A helical protein surface that mixes small and greasy side chains with charged ones poses an awkward problem: a binder must cover the nonpolar parts without leaving polar groups buried and unpartnered. Here the surface belonged to a DUF2018 family protein from Helicobacter, and the binder was an antibody Fv. All structures and binding outcomes below were computed, not measured.

Target sequence: MDIFFEGTPLDKWKEIILNASPTLVGLELEALLERVAVYEALLEAQNIDIESAFKQYYFDEANKEILSAAKNNLAIDSMAKILGNYE

Starting Fv: VH: EVQLVQSGAEVKKPGSSVKVSCKASGYGFRVSSISWVRQAPGQGLEWMGEIIIFLDMANYAQKFQGRVTITADESTSTAYMELSSLRSEDTAVYYCARIIGVEDDIPYWGQGTLVTVSS VL: NFMLTQPHSVSESPGKTVTISCTRSSGSIRSGYVQWYQQRPGSAPTTVIYRYSERPSGVPDRFSGSIDSSSNSASLTISGLKTEDEADYYCQSLDFIRRHWVFGGGTKLTVL

Folding the sequences together gives this model.
């Protein structure tokens, strides 16, 4: 696993997760899991087959650029929370 | 209270450069992003670029790529926008706008800096 | 990139309601939050709406924002118009892929 200073925001996020305060990282990782659990619950309430929908989105080449941008933007937000310790 | 105070008005000759500063108050400078937006006389708002301060990562509108440099100094809580190879069309009011990642996504605006480019 | 289109001007009488549209040319209006800025003559912009419909503290509740997916647009609605609402209004959204701000062309609101 390589961590790059000149990489994407996601690459920098990986570096911060590995090196920041375990308490702040733990809080952020738990918040991410909680968000996923909530999103899955909301999707299931609408009778969406989550595993099928995920695969269709994830493996569709039309979504590759969108998903990459989404991950980078989420990484920026996550790093701001960890580094700001503002919550 | 979030405040942004920009440097004073400038008169520049074509071909020169200008560097506008934007000093932020309040907490969270490092976790902020600062955008630069200009407005030519009688015209609308035009986004020039941003810096994400803790990443030291600048992102520029294509129109300004190669002429604009956006930087920040955490020790003074100040962002800078430098525009080179000035032309008369660059006459505008230049604004900084700050989003603090610690509270919400509300952009807070500086007071503006008039840059006049004339022979 | 995409464009955001606003009417050049709108006018309405004091006490009435006005709606300013902001139509996105490509991609979904839901792909990036829409902000609205008020700019009075000679002044810096101020944020009146962010994240489609949220008001910053101090902005009166007669300012509201909405979106309409079928017309791919956002709207700023100002009810109970006051003469001090006379200003230029800009919508702004994010090009999600490039992380670029995109502004609408601006709308001059006249309160007659």
């Amino acid at each position: 696993m390589d961590i790059f200073f000149e990489g994407t925001p996601l690459d920098k996020w990986k570096e911060i997760i590995l090196n920041a305060s375990p308490t702040l990282v733990g809080l952020e990782l738990e918040a991410l899991l909680e968000r996923v659990a909530v999103y899955e619950a909301l999707l299931e309430a609408q009778n969406i087959d989550i595993e099928s929908a995920f695969k269709q989105y994830y493996f569709d080449e039309a979504n590759k650029e969108i998903l990459s941008a989404a991950k980078n933007n989420l990484a920026i937000d996550s790093m701001a929370k960890i580094l700001g310790n503002y919550e | 209270e979030v405040q942004l105070v920009q440097s004073g008005a400038e008169v520049k000759k074509p071909g020169s450069s200008v560097k506008v500063s934007c000093k932020a108050s309040g907490y969270g400078f490092r976790v902020s992003s600062i955008s630069w937006v200009r407005q030519a006389p009688g015209q609308g708002l035009e986004w020039m670029g941003e810096i994400i301060i803790f990443l030291d990562m600048a992102n520029y509108a294509q129109k300004f790529q190669g002429r604009v440099t956006i930087t920040a100094d955490e020790s003074t809580s100040t962002a800078y926008m430098e525009l080179s190879s000035l032309r008369s069309e660059d006459t505008a009011v230049y604004y900084c706008a700050r989003i603090i990642g610690v509270e919400d996504d509300i952009p807070y605006w500086g007071q503006g800096t008039l840059v006049t480019v004339s022979s | 990139n995409f464009m955001l289109t606003q009417p050049h001007s709108v006018s309405e009488s004091p006490g009435k309601t006005v709606t300013i549209s902001c139509t996105r040319s490509s991609g979904s209006i839901r792909s990036g939050y829409v902000q609205w800025y008020q700019q009075r003559p000679g002044s810096a912009p101020t944020t009146v709406i962010y994240r489609y419909s949220e008001r910053p503290s101090g902005v009166p509740d007669r300012f509201s924002g909405s979106i309409d997916s079928s017309s791919n647009s956002a709207s700023l609605t100002i009810s109970g118009l006051k003469t001090e609402d006379e200003a230029d209004y800009y919508c702004q959204s994010l090009d999600f892929i490039r992380r670029h701000w995109v502004f609408g062309g601006g709308t001059k609101l006249t309160v007659l």

Numbering runs sequentially along each chain. Initially, heavy-chain CDR-H1 and CDR-H2 covered target Pro9, Lys12 and a patch between Ile76 and Gly84, while light-chain CDR-L3 lay between target Glu65 and Ile76. Each step was compared with the reference, the best design up to that point.

With heavy-chain Phe54→Ile in CDR-H2, binding was predicted to be far poorer. The ring had rested on target Met79, Ala80 and Leu83, and the variant could not be placed reliably. A smaller, branched side chain probably could not span this patch.

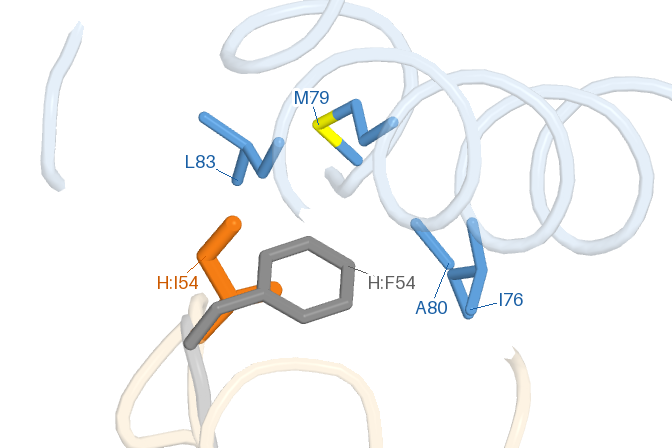
Heavy-chain Phe54→Ile overlaid on the reference pose, with the old side chain gray, the new one orange, and target Ile76, Met79, Ala80 and Leu83 blue. Each close-up shows one of several predicted models, with close polar atoms joined by dashes; the text counts only contacts that most of the models share.

After heavy-chain Val102→Leu in CDR-H3, predicted affinity held. Valine had no stable contact, whereas leucine reached target Gly84, apparently to little effect. The starting design remained the reference.

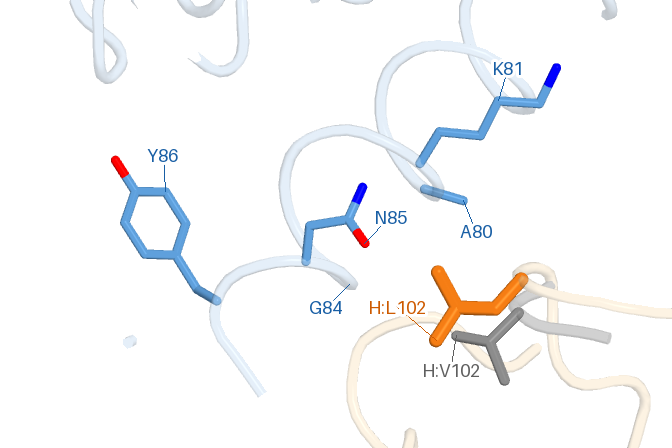
Heavy-chain Val102→Leu with target Ala80, Lys81, Gly84 and Asn85.

For heavy-chain Val102→Gly together with light-chain Phe96→Lys, the computed change in binding was an increase. Glycine grazed target Ala80 and Lys81. In CDR-L3, the ring's packing against target Ile66, Ala69 and Ala70 gave way to a backbone hydrogen bond with target Asn73. Neither edit could be credited alone, and both entered the reference.

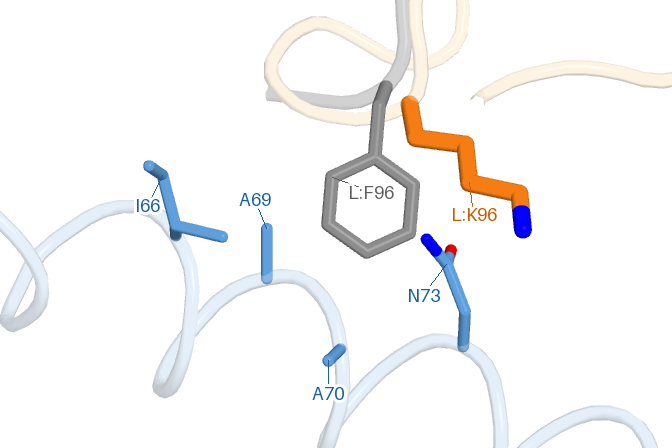
Light-chain Phe96→Lys with target Ile66, Ala69, Ala70 and Asn73.

Given heavy-chain Gly101→Leu in CDR-H3, binding was expected to improve. Glycine had only brushed target Ala80; leucine lightly touched Ile76 and Asp77 as well, and the pose shifted. The added hydrocarbon may have filled a gap, although such faint contacts explain little. The edit was kept.

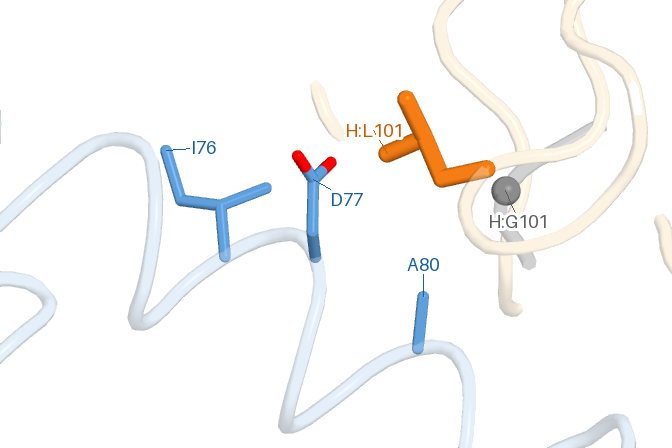
Heavy-chain Gly101→Leu with target Ile76, Asp77 and Ala80.

When heavy-chain Phe54→Ile was made in this reference, predicted binding was poorer. Isoleucine retained target Met79 and Leu83 but lost Ala80, which again suggested that the breadth of the ring mattered. Phenylalanine stayed.

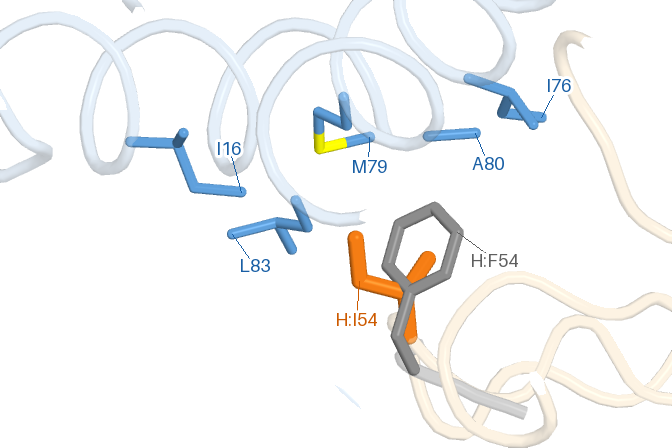
Heavy-chain Phe54→Ile with target Ile76, Met79, Ala80 and Leu83.

As a result of heavy-chain Leu101→Asp, modelled affinity decreased. In place of leucine's light contacts, a carboxylate now sat close to target Asp77. Repulsion between the two acids was the likely cost, and leucine was retained.

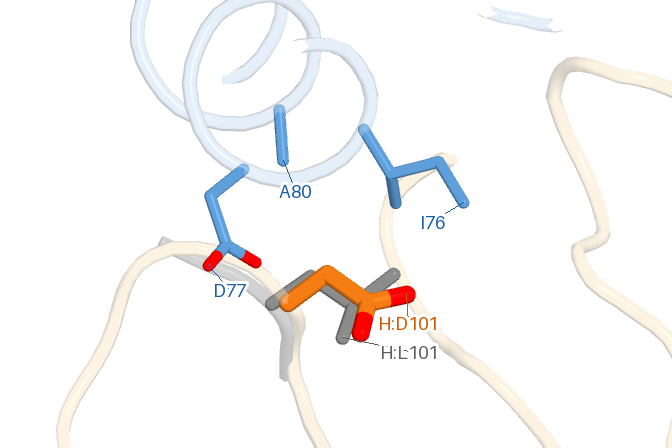
Heavy-chain Leu101→Asp with target Ile76, Asp77 and Ala80.

For heavy-chain Glu103→His in CDR-H3, computed binding showed essentially no change. Glutamate had skimmed target Asn85, and histidine found no lasting partner, as might be expected at the edge of an interface. The reference stood.

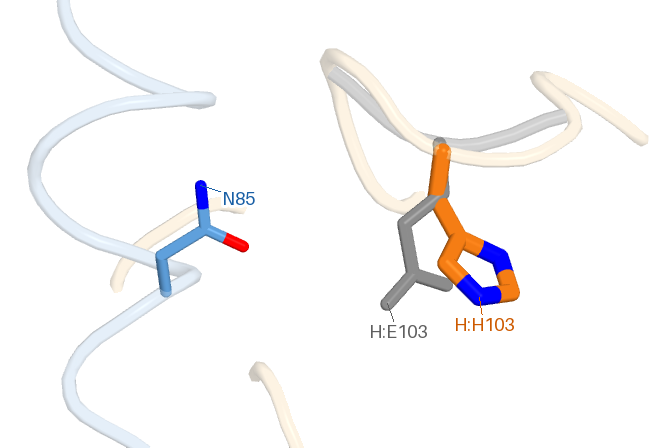
Heavy-chain Glu103→His with target Asn85.

Given heavy-chain Gly102→Glu and light-chain Arg99→Val, expected binding was greatly diminished. Glycine's backbone had by now formed a hydrogen bond to target Asn85; glutamate lay against Ala80 instead. Arginine had hydrogen-bonded to target Asn73 and leaned on Ile76, whereas the short, nonpolar valine scarcely reached Asn73. Either loss could have been responsible, and both edits were dropped.

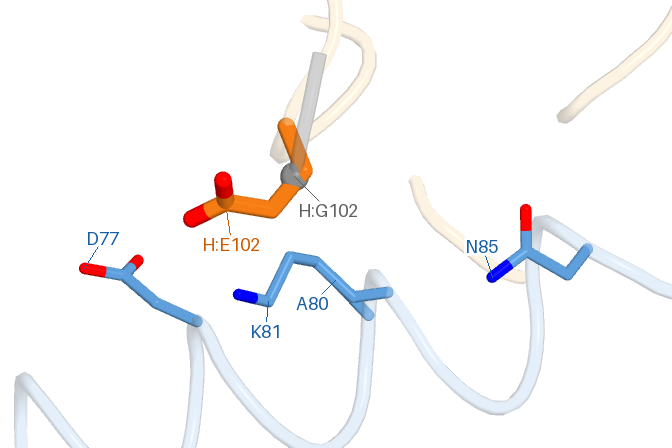
Heavy-chain Gly102→Glu with target Asp77, Ala80, Lys81 and Asn85.

With heavy-chain Ile52→Trp in CDR-H2, binding was predicted to be far poorer. Both side chains met target Ile76, but the pose moved, and heavy-chain Val31 and Phe54 each lost target Ala80. The bulky indole seemed to lever its neighbours away, and isoleucine stayed.

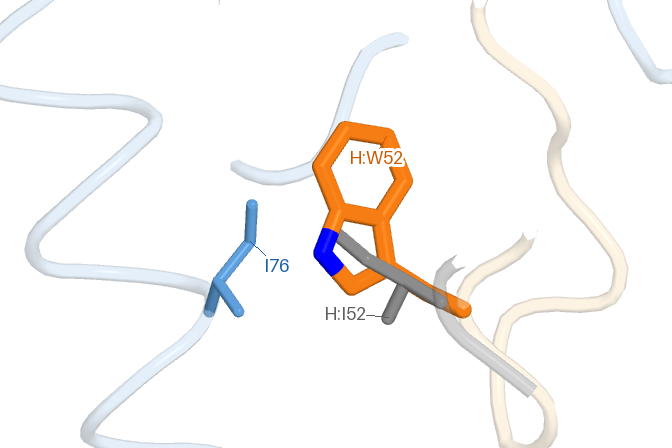
Heavy-chain Ile52→Trp with target Ile76.

As a result of heavy-chain Asp105→His in CDR-H3, predicted affinity increased. Aspartate had made no persistent contact, but histidine hydrogen-bonded to target Asp77. The backbone of heavy-chain Gly102 also bonded to that acid, and heavy-chain Leu101 settled onto target Ile76. Replacing a negative charge with a donor plausibly let the loop sit closer. This variant became the reference.

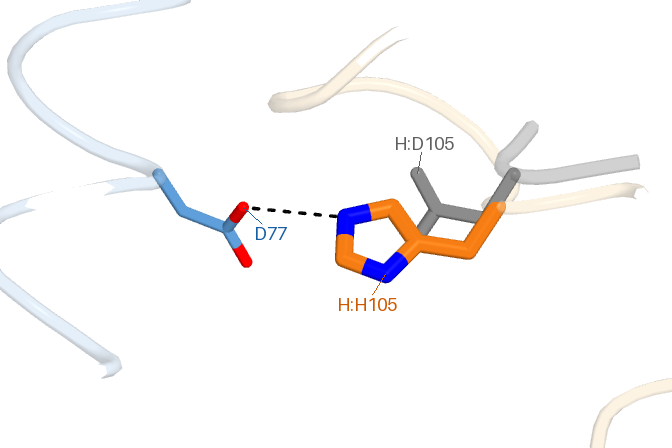
Heavy-chain Asp105→His with target Asp77.

For heavy-chain Leu55→Val in CDR-H2, the computed change in binding was a large decrease. Leucine had bridged target Pro9, Lys12 and Met79; valine reached only Met79. Heavy-chain Val31, Leu101 and Gly102 also lost target Gly84, Ile76 and Asp77, respectively. Leucine was retained, its extra reach apparently helping to seat the other loops.

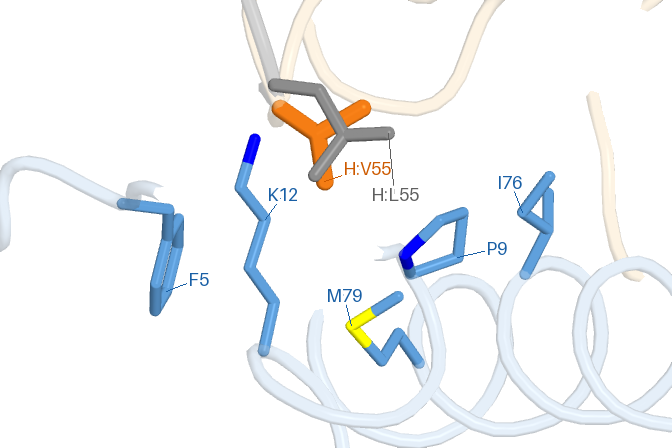
Heavy-chain Leu55→Val with target Pro9, Lys12 and Met79.

Given heavy-chain Val31→Ile in CDR-H1, expected binding was about the same. Both residues covered target Ala80, Leu83 and Gly84, so the extra carbon found no new partner. Valine remained.

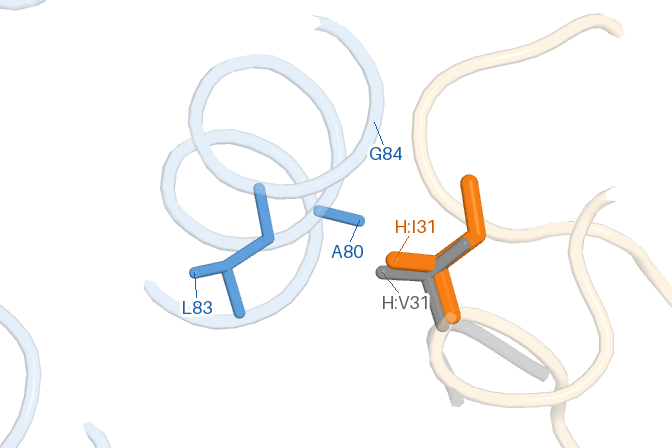
Heavy-chain Val31→Ile with target Ala80, Leu83 and Gly84.

When heavy-chain Phe54→Asp and Leu55→Trp were combined, predicted binding was far poorer. Aspartate kept none of the ring's contacts, which by now included target Ile76. In a shifted pose, tryptophan lay on target Ile76, Met79 and Leu83, leaving Pro9 and Lys12, and heavy-chain Val31 lost target Leu83 and Gly84. Charge on a greasy patch and added bulk were both plausible causes. Neither edit was kept.

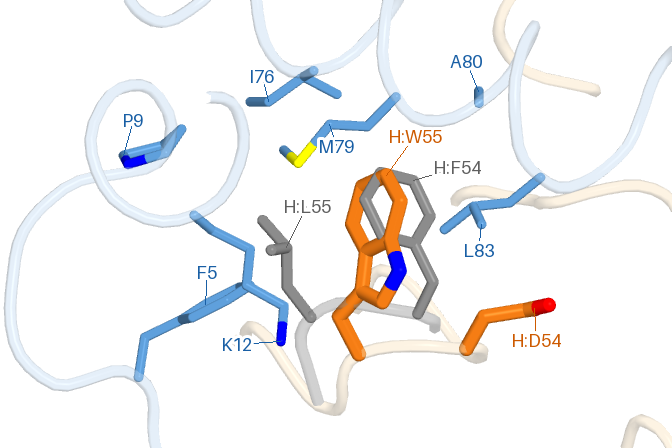
Heavy-chain Phe54→Asp and Leu55→Trp with target Pro9, Lys12, Ile76, Met79 and Leu83.

After heavy-chain Gly28→Ser in CDR-H1, modelled affinity held. Serine turned a glancing contact with target Glu87 into a hydrogen bond, while heavy-chain Val31 lost target Gly84. A peripheral bond competing with water may have been worth little. The reference was unchanged.

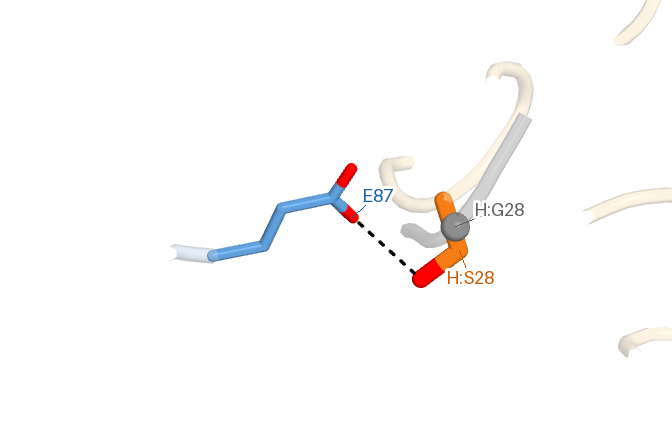
Heavy-chain Gly28→Ser with target Glu87.

For heavy-chain Leu55→Asp with light-chain Arg98→Lys, computed binding decreased. Aspartate formed a salt bridge with target Lys12 but gave up Pro9 and Met79, and heavy-chain Gly102 lost its bond to target Asp77. Light-chain position 98 had no stable contact in either form, so lost packing was the likelier cause, though it was not isolated. The pair was discarded.

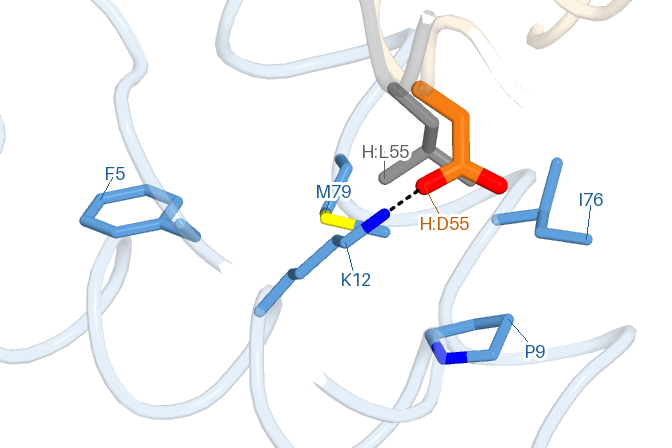
Heavy-chain Leu55→Asp with target Pro9, Lys12 and Met79.

Given heavy-chain Asn59→Ile and Leu101→Tyr, binding was expected to diminish. Position 59, in CDR-H2, engaged the target steadily in neither form. Tyrosine covered target Ala80 as well as Ile76, but the hydrogen bonds from heavy-chain Gly102 and His105 to target Asp77 disappeared. The ring may have crowded the loop, and neither edit was carried forward.

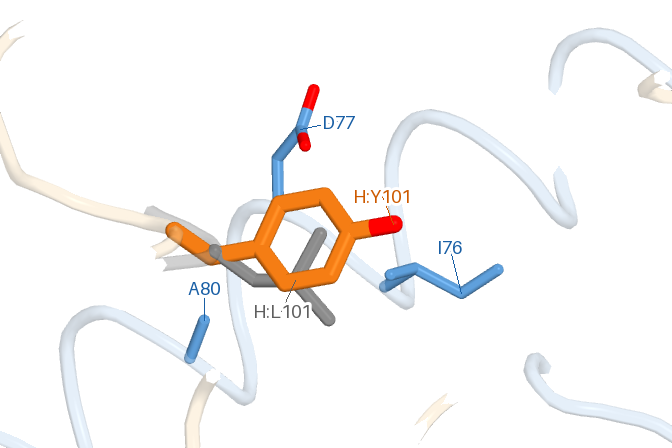
Heavy-chain Leu101→Tyr with target Ile76, Asp77 and Ala80.

With heavy-chain Leu101→Phe alone, binding was predicted to be far poorer. This ring also gained target Ala80 while both bonds to target Asp77 vanished, and heavy-chain Val31 lost target Gly84. The single edit strengthened the inference that aromatic bulk here disturbed the neighbouring polar contacts. Leucine stayed.

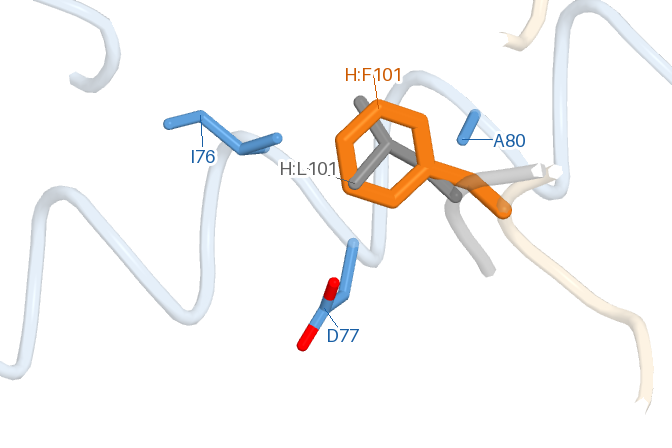
Heavy-chain Leu101→Phe with target Ile76, Asp77 and Ala80.

After heavy-chain His105→Tyr and light-chain Ile97→Asn, predicted affinity held. Tyrosine preserved the hydrogen bond to target Asp77 and also lay against it. Asparagine traded packing on target Glu65 and Ile66 for faint contacts with Asp2, Phe4, Ile66 and Ala69. Heavy-chain Leu101 lost target Ile76, and heavy-chain Gly102 its bond to target Asp77. Gains and losses may have cancelled, and the reference stood.

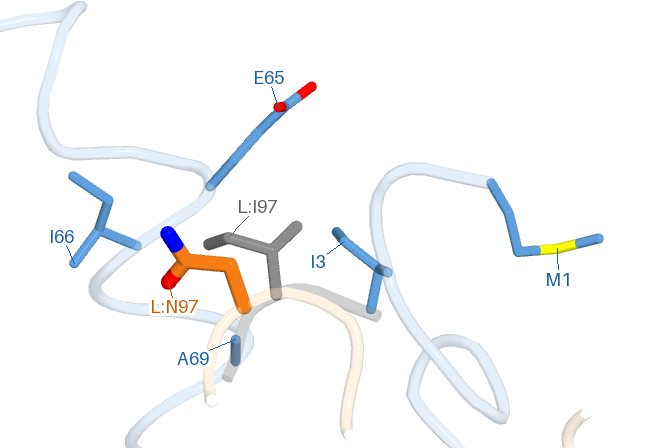
Light-chain Ile97→Asn with target Glu65, Ile66 and Ala69.

The best design overall thus carried heavy-chain Gly101→Leu, Val102→Gly and Asp105→His, with light-chain Phe96→Lys. Its interface was modelled with confidence, and its predicted binding was far better than that of the start.

Final Fv: VH: EVQLVQSGAEVKKPGSSVKVSCKASGYGFRVSSISWVRQAPGQGLEWMGEIIIFLDMANYAQKFQGRVTITADESTSTAYMELSSLRSEDTAVYYCARIILGEDHIPYWGQGTLVTVSS VL: NFMLTQPHSVSESPGKTVTISCTRSSGSIRSGYVQWYQQRPGSAPTTVIYRYSERPSGVPDRFSGSIDSSSNSASLTISGLKTEDEADYYCQSLDKIRRHWVFGGGTKLTVL

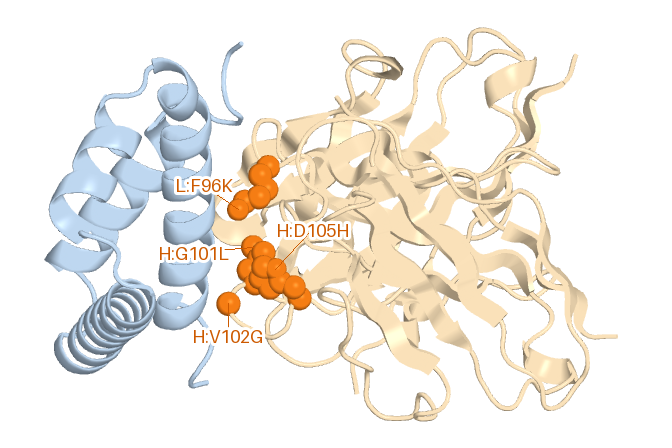
The final complex, with the target pale blue, the binder pale orange and side chains that differ from the start as orange spheres.

The predictions favored a closely fitted hydrophobic core. Heavy-chain position 54 called for an aromatic ring across target Ile76, Met79, Ala80 and Leu83, and position 55 for leucine's reach to target Pro9, Lys12 and Met79. Medium-sized aliphatic residues suited heavy-chain positions 52 and 101 against target Ile76, and either valine or isoleucine served at heavy-chain position 31.

Beside that core, the favored design gave target Asp77 a hydrogen-bond donor at heavy-chain position 105 and a backbone partner in heavy-chain Gly102. Light-chain Arg99 and a backbone bond at light-chain Lys96 engaged target Asn73, although neither position was edited alone. The predictions disfavored acids near target Asp77 or on the nonpolar patch, shorter side chains at heavy-chain positions 54 and 55, and aromatic bulk at heavy-chain positions 52 and 101.